# Editing a nanobody against mitogillin

The target is the ribonuclease mitogillin from Aspergillus fumigatus.

Target sequence: ATWTCINQQLNPKTNKWEDKRLLYSQAKAESNSHHAPLSDGKTGSSYPHWFTNGYDGNGKLIKGRTPIKFGKADCDRPPKHSQNGMGKDDHYLLEFPTFPDGHDYKFDSKKPKEDPGPARVIYTYPNKVFCGIVAHQRGNQGDLRLCSH

Starting nanobody, numbered sequentially rather than by an antibody scheme: QVQLQESGGGLVQAGGSLRLSCTTSGFTSSIKVLSWFRQAPGEEREFVGAIRRSSGKTYYADSVKGRFTISRDNAKNTFYLQMNSLKTEDTAVYYCAASRYEINDPEDYDMYQYWGQGTQVTVSS

Here is the predicted structure of the unmutated complex.
Amino acid sequence: ATWTCINQQLNPKTNKWEDKRLLYSQAKAESNSHHAPLSDGKTGSSYPHWFTNGYDGNGKLIKGRTPIKFGKADCDRPPKHSQNGMGKDDHYLLEFPTFPDGHDYKFDSKKPKEDPGPARVIYTYPNKVFCGIVAHQRGNQGDLRLCSH
Amino acid sequence: QVQLQESGGGLVQAGGSLRLSCTTSGFTSSIKVLSWFRQAPGEEREFVGAIRRSSGKTYYADSVKGRFTISRDNAKNTFYLQMNSLKTEDTAVYYCAASRYEINDPEDYDMYQYWGQGTQVTVSS
Repeated sequence: ATWTCINQQLNPKTNKWEDKRLLYSQAKAESNSHHAPLSDGKTGSSYPHWFTNGYDGNGKLIKGRTPIKFGKADCDRPPKHSQNGMGKDDHYLLEFPTFPDGHDYKFDSKKPKEDPGPARVIYTYPNKVFCGIVAHQRGNQGDLRLCSH
Repeated sequence: QVQLQESGGGLVQAGGSLRLSCTTSGFTSSIKVLSWFRQAPGEEREFVGAIRRSSGKTYYADSVKGRFTISRDNAKNTFYLQMNSLKTEDTAVYYCAASRYEINDPEDYDMYQYWGQGTQVTVSS
């Protein structure tokens, strides 16, 4: 499947934020997640790491947050994220950078850190079930929103 | 679970000073980085500054360097934002945030898992 993310990027010639339509392959995003280490932030880039989706580590919603619904039970259930994030009963979502060209993010590079871009593949810990692709609304910061497909 | 509570916001004249506090509670041993962000109406959240819990090293956005200082009091589980030489453009809701991860780029909003409710700072001309 093809995922479409809308991300505002600054046009340096006009100094205006412009919508940019970015296309991602689900197969390539899944490949990115499979190649990523099974890690919760213990890499040079700190990716992959826990994507909270509006929950705390005991599965309670944080006030004022609305979780993204991915439409899969494994992706939508409240998380359990122990102190280490590597407990035998832990289940939660991970985020990892994903790109239109499908290359693997250089997760252990830290000087310089590869620009993670606006989009993330979201998948489960520990079984790496694909959930979806999310992207920032503007640049590489701000709220992550589910991309269309 | 980690909880963050901001305090110290209010109304201040341009050129004045204000000190914000963020008290941490819950499972605070997991926190690696503490930060301040701010958000003006109609704007996205903007990084202000951060402090590494282990080393005390600080980082600041260019717009606040030389005017704002972050410090901590580990005995009280509190860190502070001292804001001097305030300008009307500093008007915003200020949020403290905490990350479980050693962050190479403290401006990276995605790396912060815990957020306070915010405290309003209004700088009048």

Every structure and binding outcome here comes from prediction, not measurement.

## R100L

The R100L variant, modelled in complex with the target, is seemingly a stronger binder than the starting design. In the binder's CDR3 loop, R100 lies against target W50 and H81 and hydrogen-bonds to the backbone of target Q83. Leucine keeps only the W50 contact. Elsewhere, binder Y109 gains a backbone hydrogen bond to target Q141, and binder M111 and Y114 meet target Y47 and D56, respectively, while binder F27 leaves Q83.

A compact hydrocarbon side chain may suit the tryptophan ring while letting the rest of the loop settle. This variant becomes the baseline.

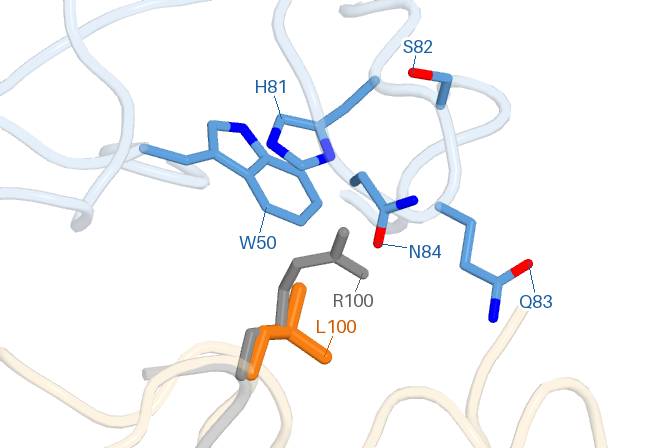
R100L near target W50, H81 and Q83, with the old side chain gray, the new one orange and target residues blue. Only one of the repeated predictions is pictured each time, with dashes for its possible hydrogen bonds; the discussion ignores those that don't recur across predictions.

## E107L and D110I

Together, E107L and D110I in CDR3 are predicted to weaken binding greatly. In the baseline, binder E107 only grazes target Q141. Binder D110 is much more involved: although close to the like-charged target E95, it forms a salt bridge with target R120, hydrogen bonds with target Y47 and H136, and a backbone hydrogen bond with target H49.

The variant cannot be placed reliably on the target. Isoleucine's inability to replace the carboxylate's polar bonds is a plausible cause, but the effects of the two edits cannot be separated. Neither is kept.

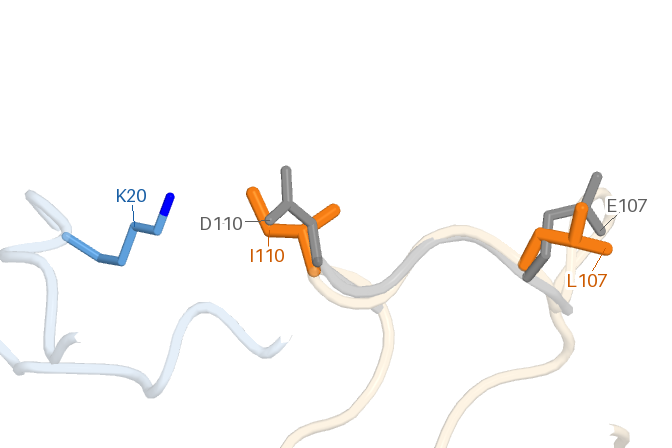
E107L and D110I with target K20, the old binder superimposed on the new pose.

## Y109Q

Against this target, Y109Q is a probable impairment to predicted binding. The CDR3 tyrosine rests on target Q141 and G142 and hydrogen-bonds to target D143. Glutamine bonds to Q141 and the backbone of G142 but gives up D143, and binder Y101 loses its bond to the backbone of target W50.

New hydrogen bonds from a flexible amide apparently do not replace the fit of a broad, rigid ring. The baseline keeps Y109.

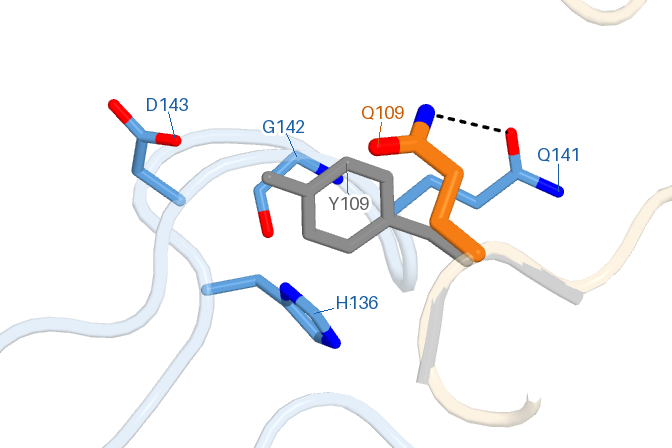
Y109Q beside target H136, Q141, G142 and D143.

## Y101F and Y109G

Think of Y101F with Y109G as a large downgrade to predicted binding. Y101, in CDR3, fits against target D40, G41 and H49 and hydrogen-bonds to D40 and the backbone of target W50. Phenylalanine keeps the ring without its hydroxyl, while glycine at binder position 109 removes the side chain that reaches target G142 and D143.

No trustworthy arrangement of the complex emerges. Either loss, or both, could be responsible, and the pair is discarded.

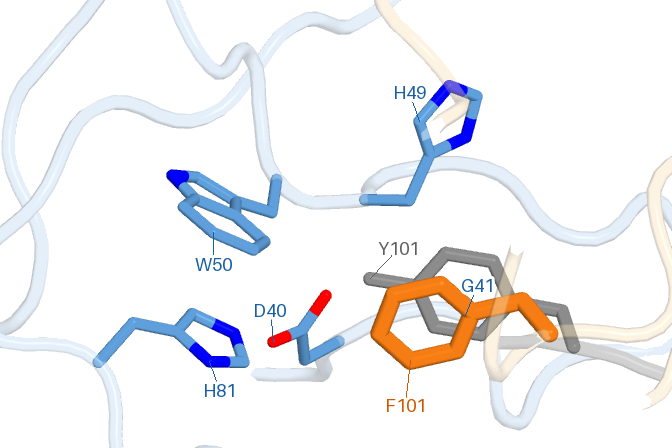
Y101F with target D40, G41, H49, W50 and H81.

## Y101A

Predicted binding to the target under Y101A is severely impaired. Alanine has neither the ring that covers target G41 and H49 nor a hydroxyl to offer target D40, and the binder's placement becomes uncertain. Because this edit stands alone, it suggests that binder Y101 anchors CDR3. The baseline is unchanged.

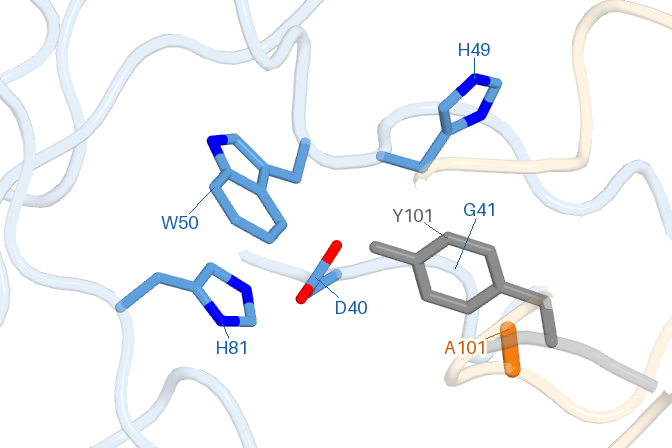
Y101A with target D40, G41, H49, W50 and H81.

## S30G and M111R

Computed affinity following S30G and M111R turns out far lower. In CDR1, S30 touches target Q83, whereas glycine makes no lasting contact. In CDR3, M111 lies across target S46, Y47 and H49, whereas arginine retains only H49. The binder shifts, separating its L100 from target W50 and its S29 from Q83.

A charged group may fit poorly where methionine meets aromatic side chains, though this variant alone cannot assign the blame. The pair is not carried forward.

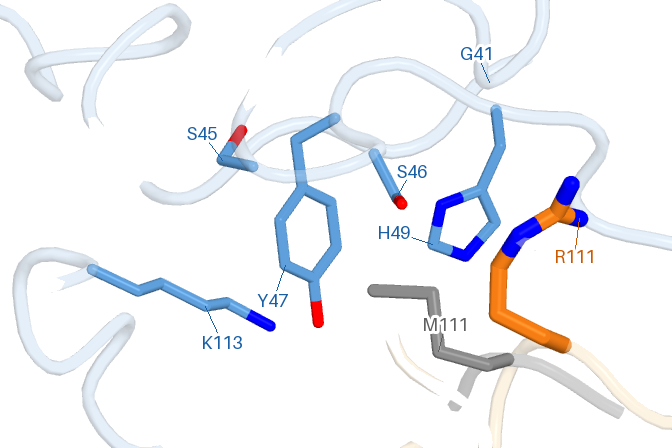
M111R near target S46, Y47, H49 and K113.

## S29H

Modelled with the target, the S29H variant seems to bind about as well as the baseline. The CDR1 serine hydrogen-bonds to target Q83, while histidine finds no consistent partner. Binder F27 comes against Q83 instead, and binder Q1 and N104 gain bonds to the target backbone at G57 and K110, respectively. The serine's bond thus appears replaceable. The baseline retains S29.

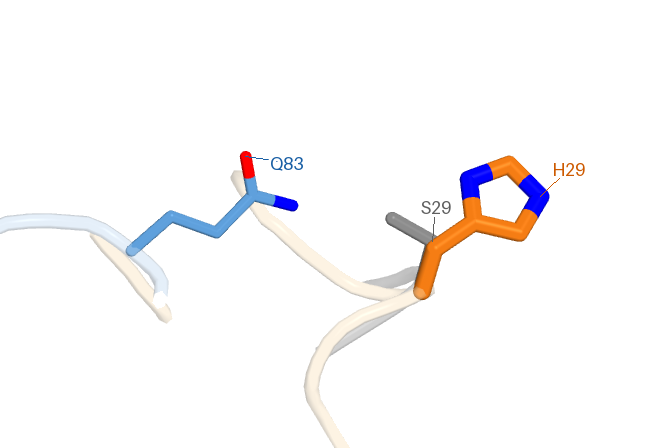
S29H beside target Q83.

## M111G

M111G in the binder sharply weakens predicted binding. Glycine leaves the target surface at S46, Y47 and H49 without methionine's cover, and the binder changes position. Its L100 loses target W50, and a new salt bridge between framework E44 and target R145 evidently does not make up the difference.

With the rest of this baseline's CDR3 as it is, methionine seems to help hold the loop in place. The edit is set aside.

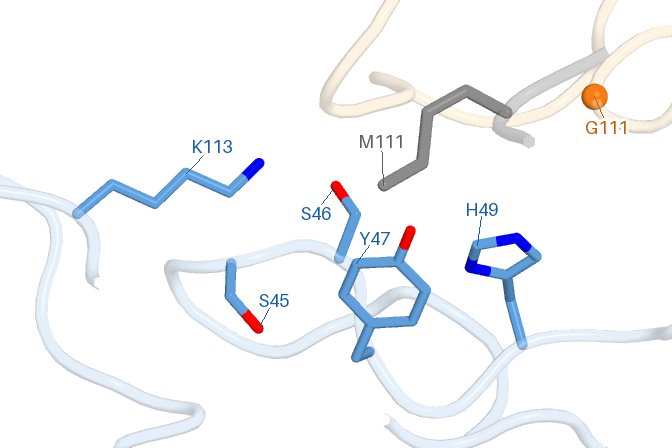
M111G near target S45, S46, Y47, H49 and K113.

## Q113R

For Q113R, the prediction is a probable and large impairment. Binder Q113, late in CDR3, nestles against target W50 and T52. With arginine there, the complex has no dependable geometry, so there are no new contacts to explain the result. The added length or positive charge may be hard to accommodate. Glutamine stays.

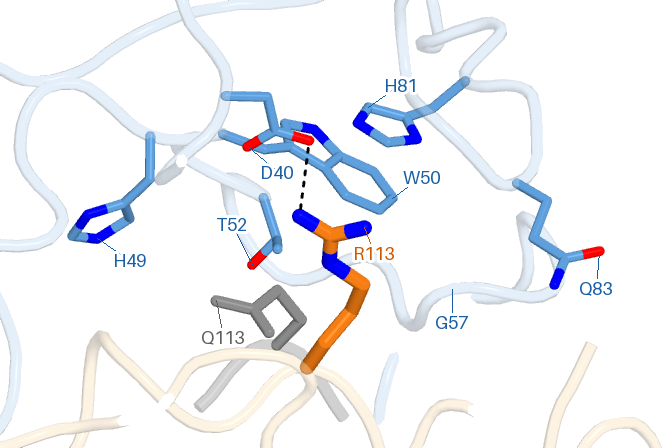
Q113R with target H49, W50, T52 and nearby residues.

## Y101S

Think of Y101S as a steep downgrade to expected binding. Serine retains a hydroxyl, but the binder again lacks a well-defined position. The short side chain presumably cannot reach target D40 and the W50 backbone as tyrosine does, nor fill the space by target G41 and H49. Together with Y101A, this argues that small residues cannot do the job, polar or not. Binder Y101 remains.

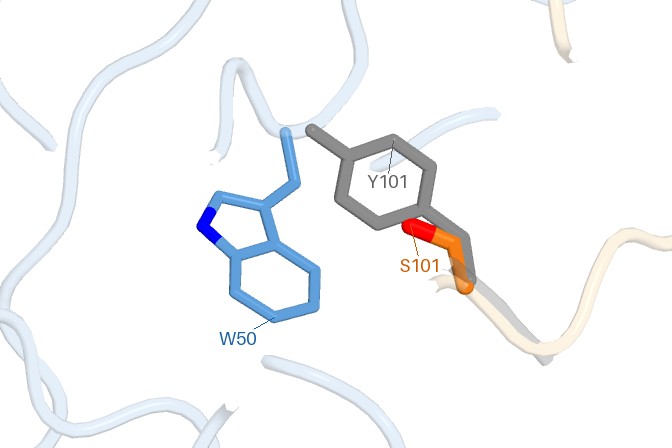
Y101S with target W50, the old binder superimposed on the new pose.

## S30G

Modelled binding under S30G alone is slightly improved. Binder position 30 loses its contact with target Q83, and binder S29 loses its hydrogen bond there, while binder F27 moves against that glutamine. Glycine's backbone freedom may let CDR1 present the aromatic ring instead.

This result also points to M111R as the damaging member of the earlier pair. S30G joins R100L in the baseline.

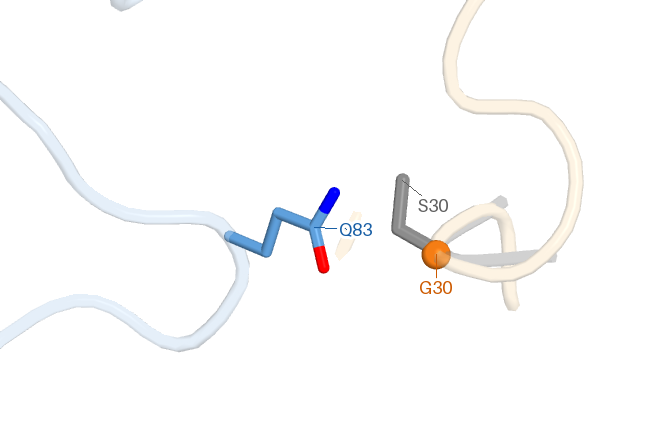
S30G beside target Q83.

## D108Y and M111G

Predicted affinity following D108Y and M111G turns out slightly higher. In CDR3, D108 forms a salt bridge with target K113. Tyrosine instead hydrogen-bonds to target D115 and leans on target P116 and N140, while binder D105 takes over the bridge to K113. Binder G111 only skims target H49, and some hydrogen bonds disappear, including that from binder D110 to target H136.

Since M111G alone is strongly unfavorable on the previous baseline, the new tyrosine probably compensates by supporting the loop at another point. D108Y is not tested alone, so whether glycine makes room for it or is merely tolerated remains unknown. Both edits enter the baseline.

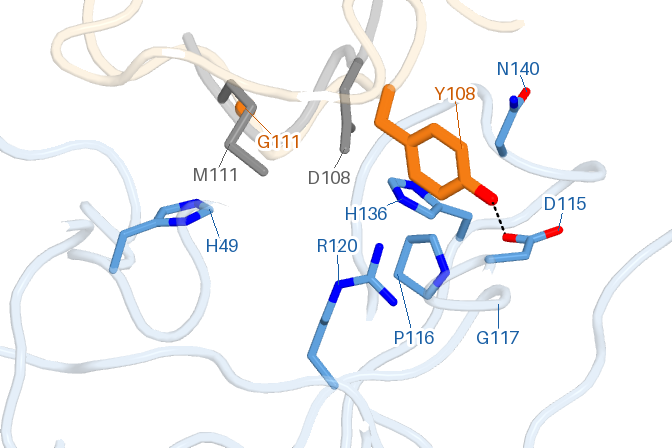
D108Y and M111G with target H49, D115, P116 and N140.

## E107G

E107G is a probable impairment in the modelled complex. Binder E107 hydrogen-bonds through its backbone to target Q141, whereas glycine only brushes target N140 and Q141. Framework E43 loses its salt bridge with target R138, and binder D110 approaches the like-charged target D143.

Glycine has the same backbone bonding groups, so its flexibility may be what disturbs this part of CDR3. The baseline keeps E107.

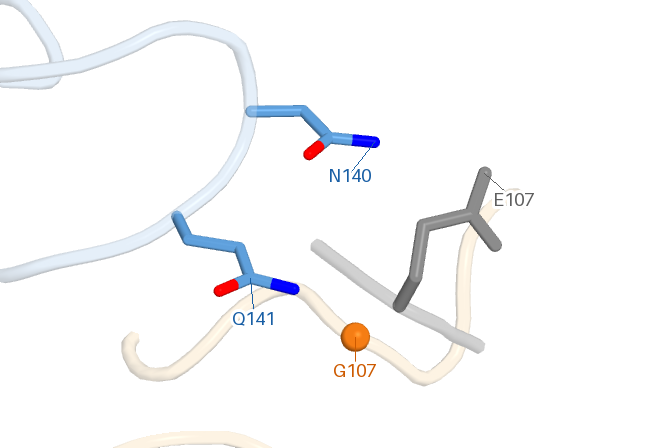
E107G beside target N140 and Q141.

## Y109Q alongside Y108 and G111

On this baseline, think of Y109Q as a major downgrade to computed binding. Tyrosine lies against target G142 and D143, while glutamine touches and hydrogen-bonds to D143 alone. The binder reorients, parting its L100 from target W50 and its E43 from target R138.

Glutamine now fares worse in two settings despite finding hydrogen bonds in each, which suggests that the ring's shape matters. The edit is dropped.

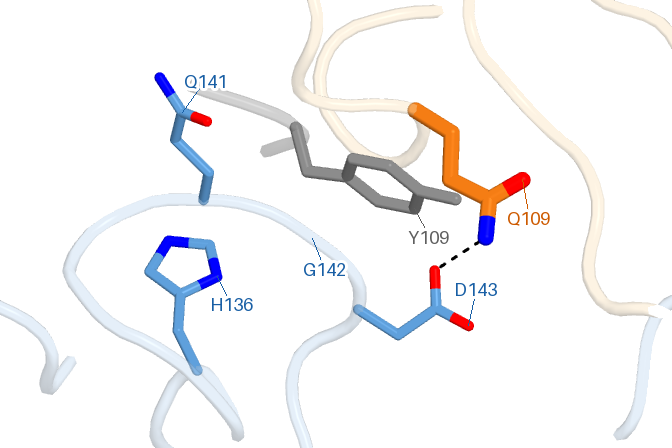
Y109Q with target H136, Q141, G142 and D143.

## The resulting design

The best design carries R100L, S30G, D108Y and M111G. It is predicted to bind far better than the starting nanobody, although confidence in its modelled interface is only moderate.

Final sequence: QVQLQESGGGLVQAGGSLRLSCTTSGFTSGIKVLSWFRQAPGEEREFVGAIRRSSGKTYYADSVKGRFTISRDNAKNTFYLQMNSLKTEDTAVYYCAASLYEINDPEYYDGYQYWGQGTQVTVSS

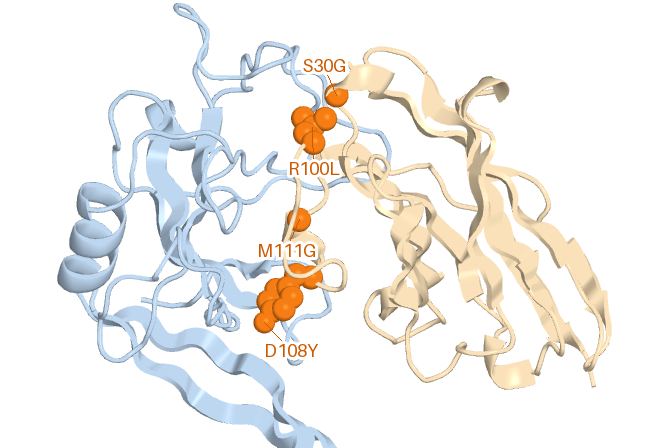
The final complex, with the target pale blue, the binder pale orange and side chains that differ from the start as orange spheres.

## What mitogillin wants from a binder

The predictions favor an interface carried by CDR3 and rich in tyrosine. Binder Y101 serves target D40, G41 and H49, and binder Y109 covers target G142 and D143. Binder Y108, introduced with G111, reaches target D115, P116 and N140. Beside target W50, uncharged residues fare better than arginine: leucine at binder position 100 and glutamine at 113. Binder D110 appears well matched to target R120 and Y47, though it is only tested in a pair. In CDR1, glycine at 30 helps slightly, and serine and histidine at 29 are about equal.

In the binder, the predictions advise against small residues at 101, glutamine at 109, glycine at 107, arginine at 111 or 113, and hydrophobic replacement of 107 and 110 together. They also favor keeping methionine at 111 unless the loop gains other support, as it appears to from Y108.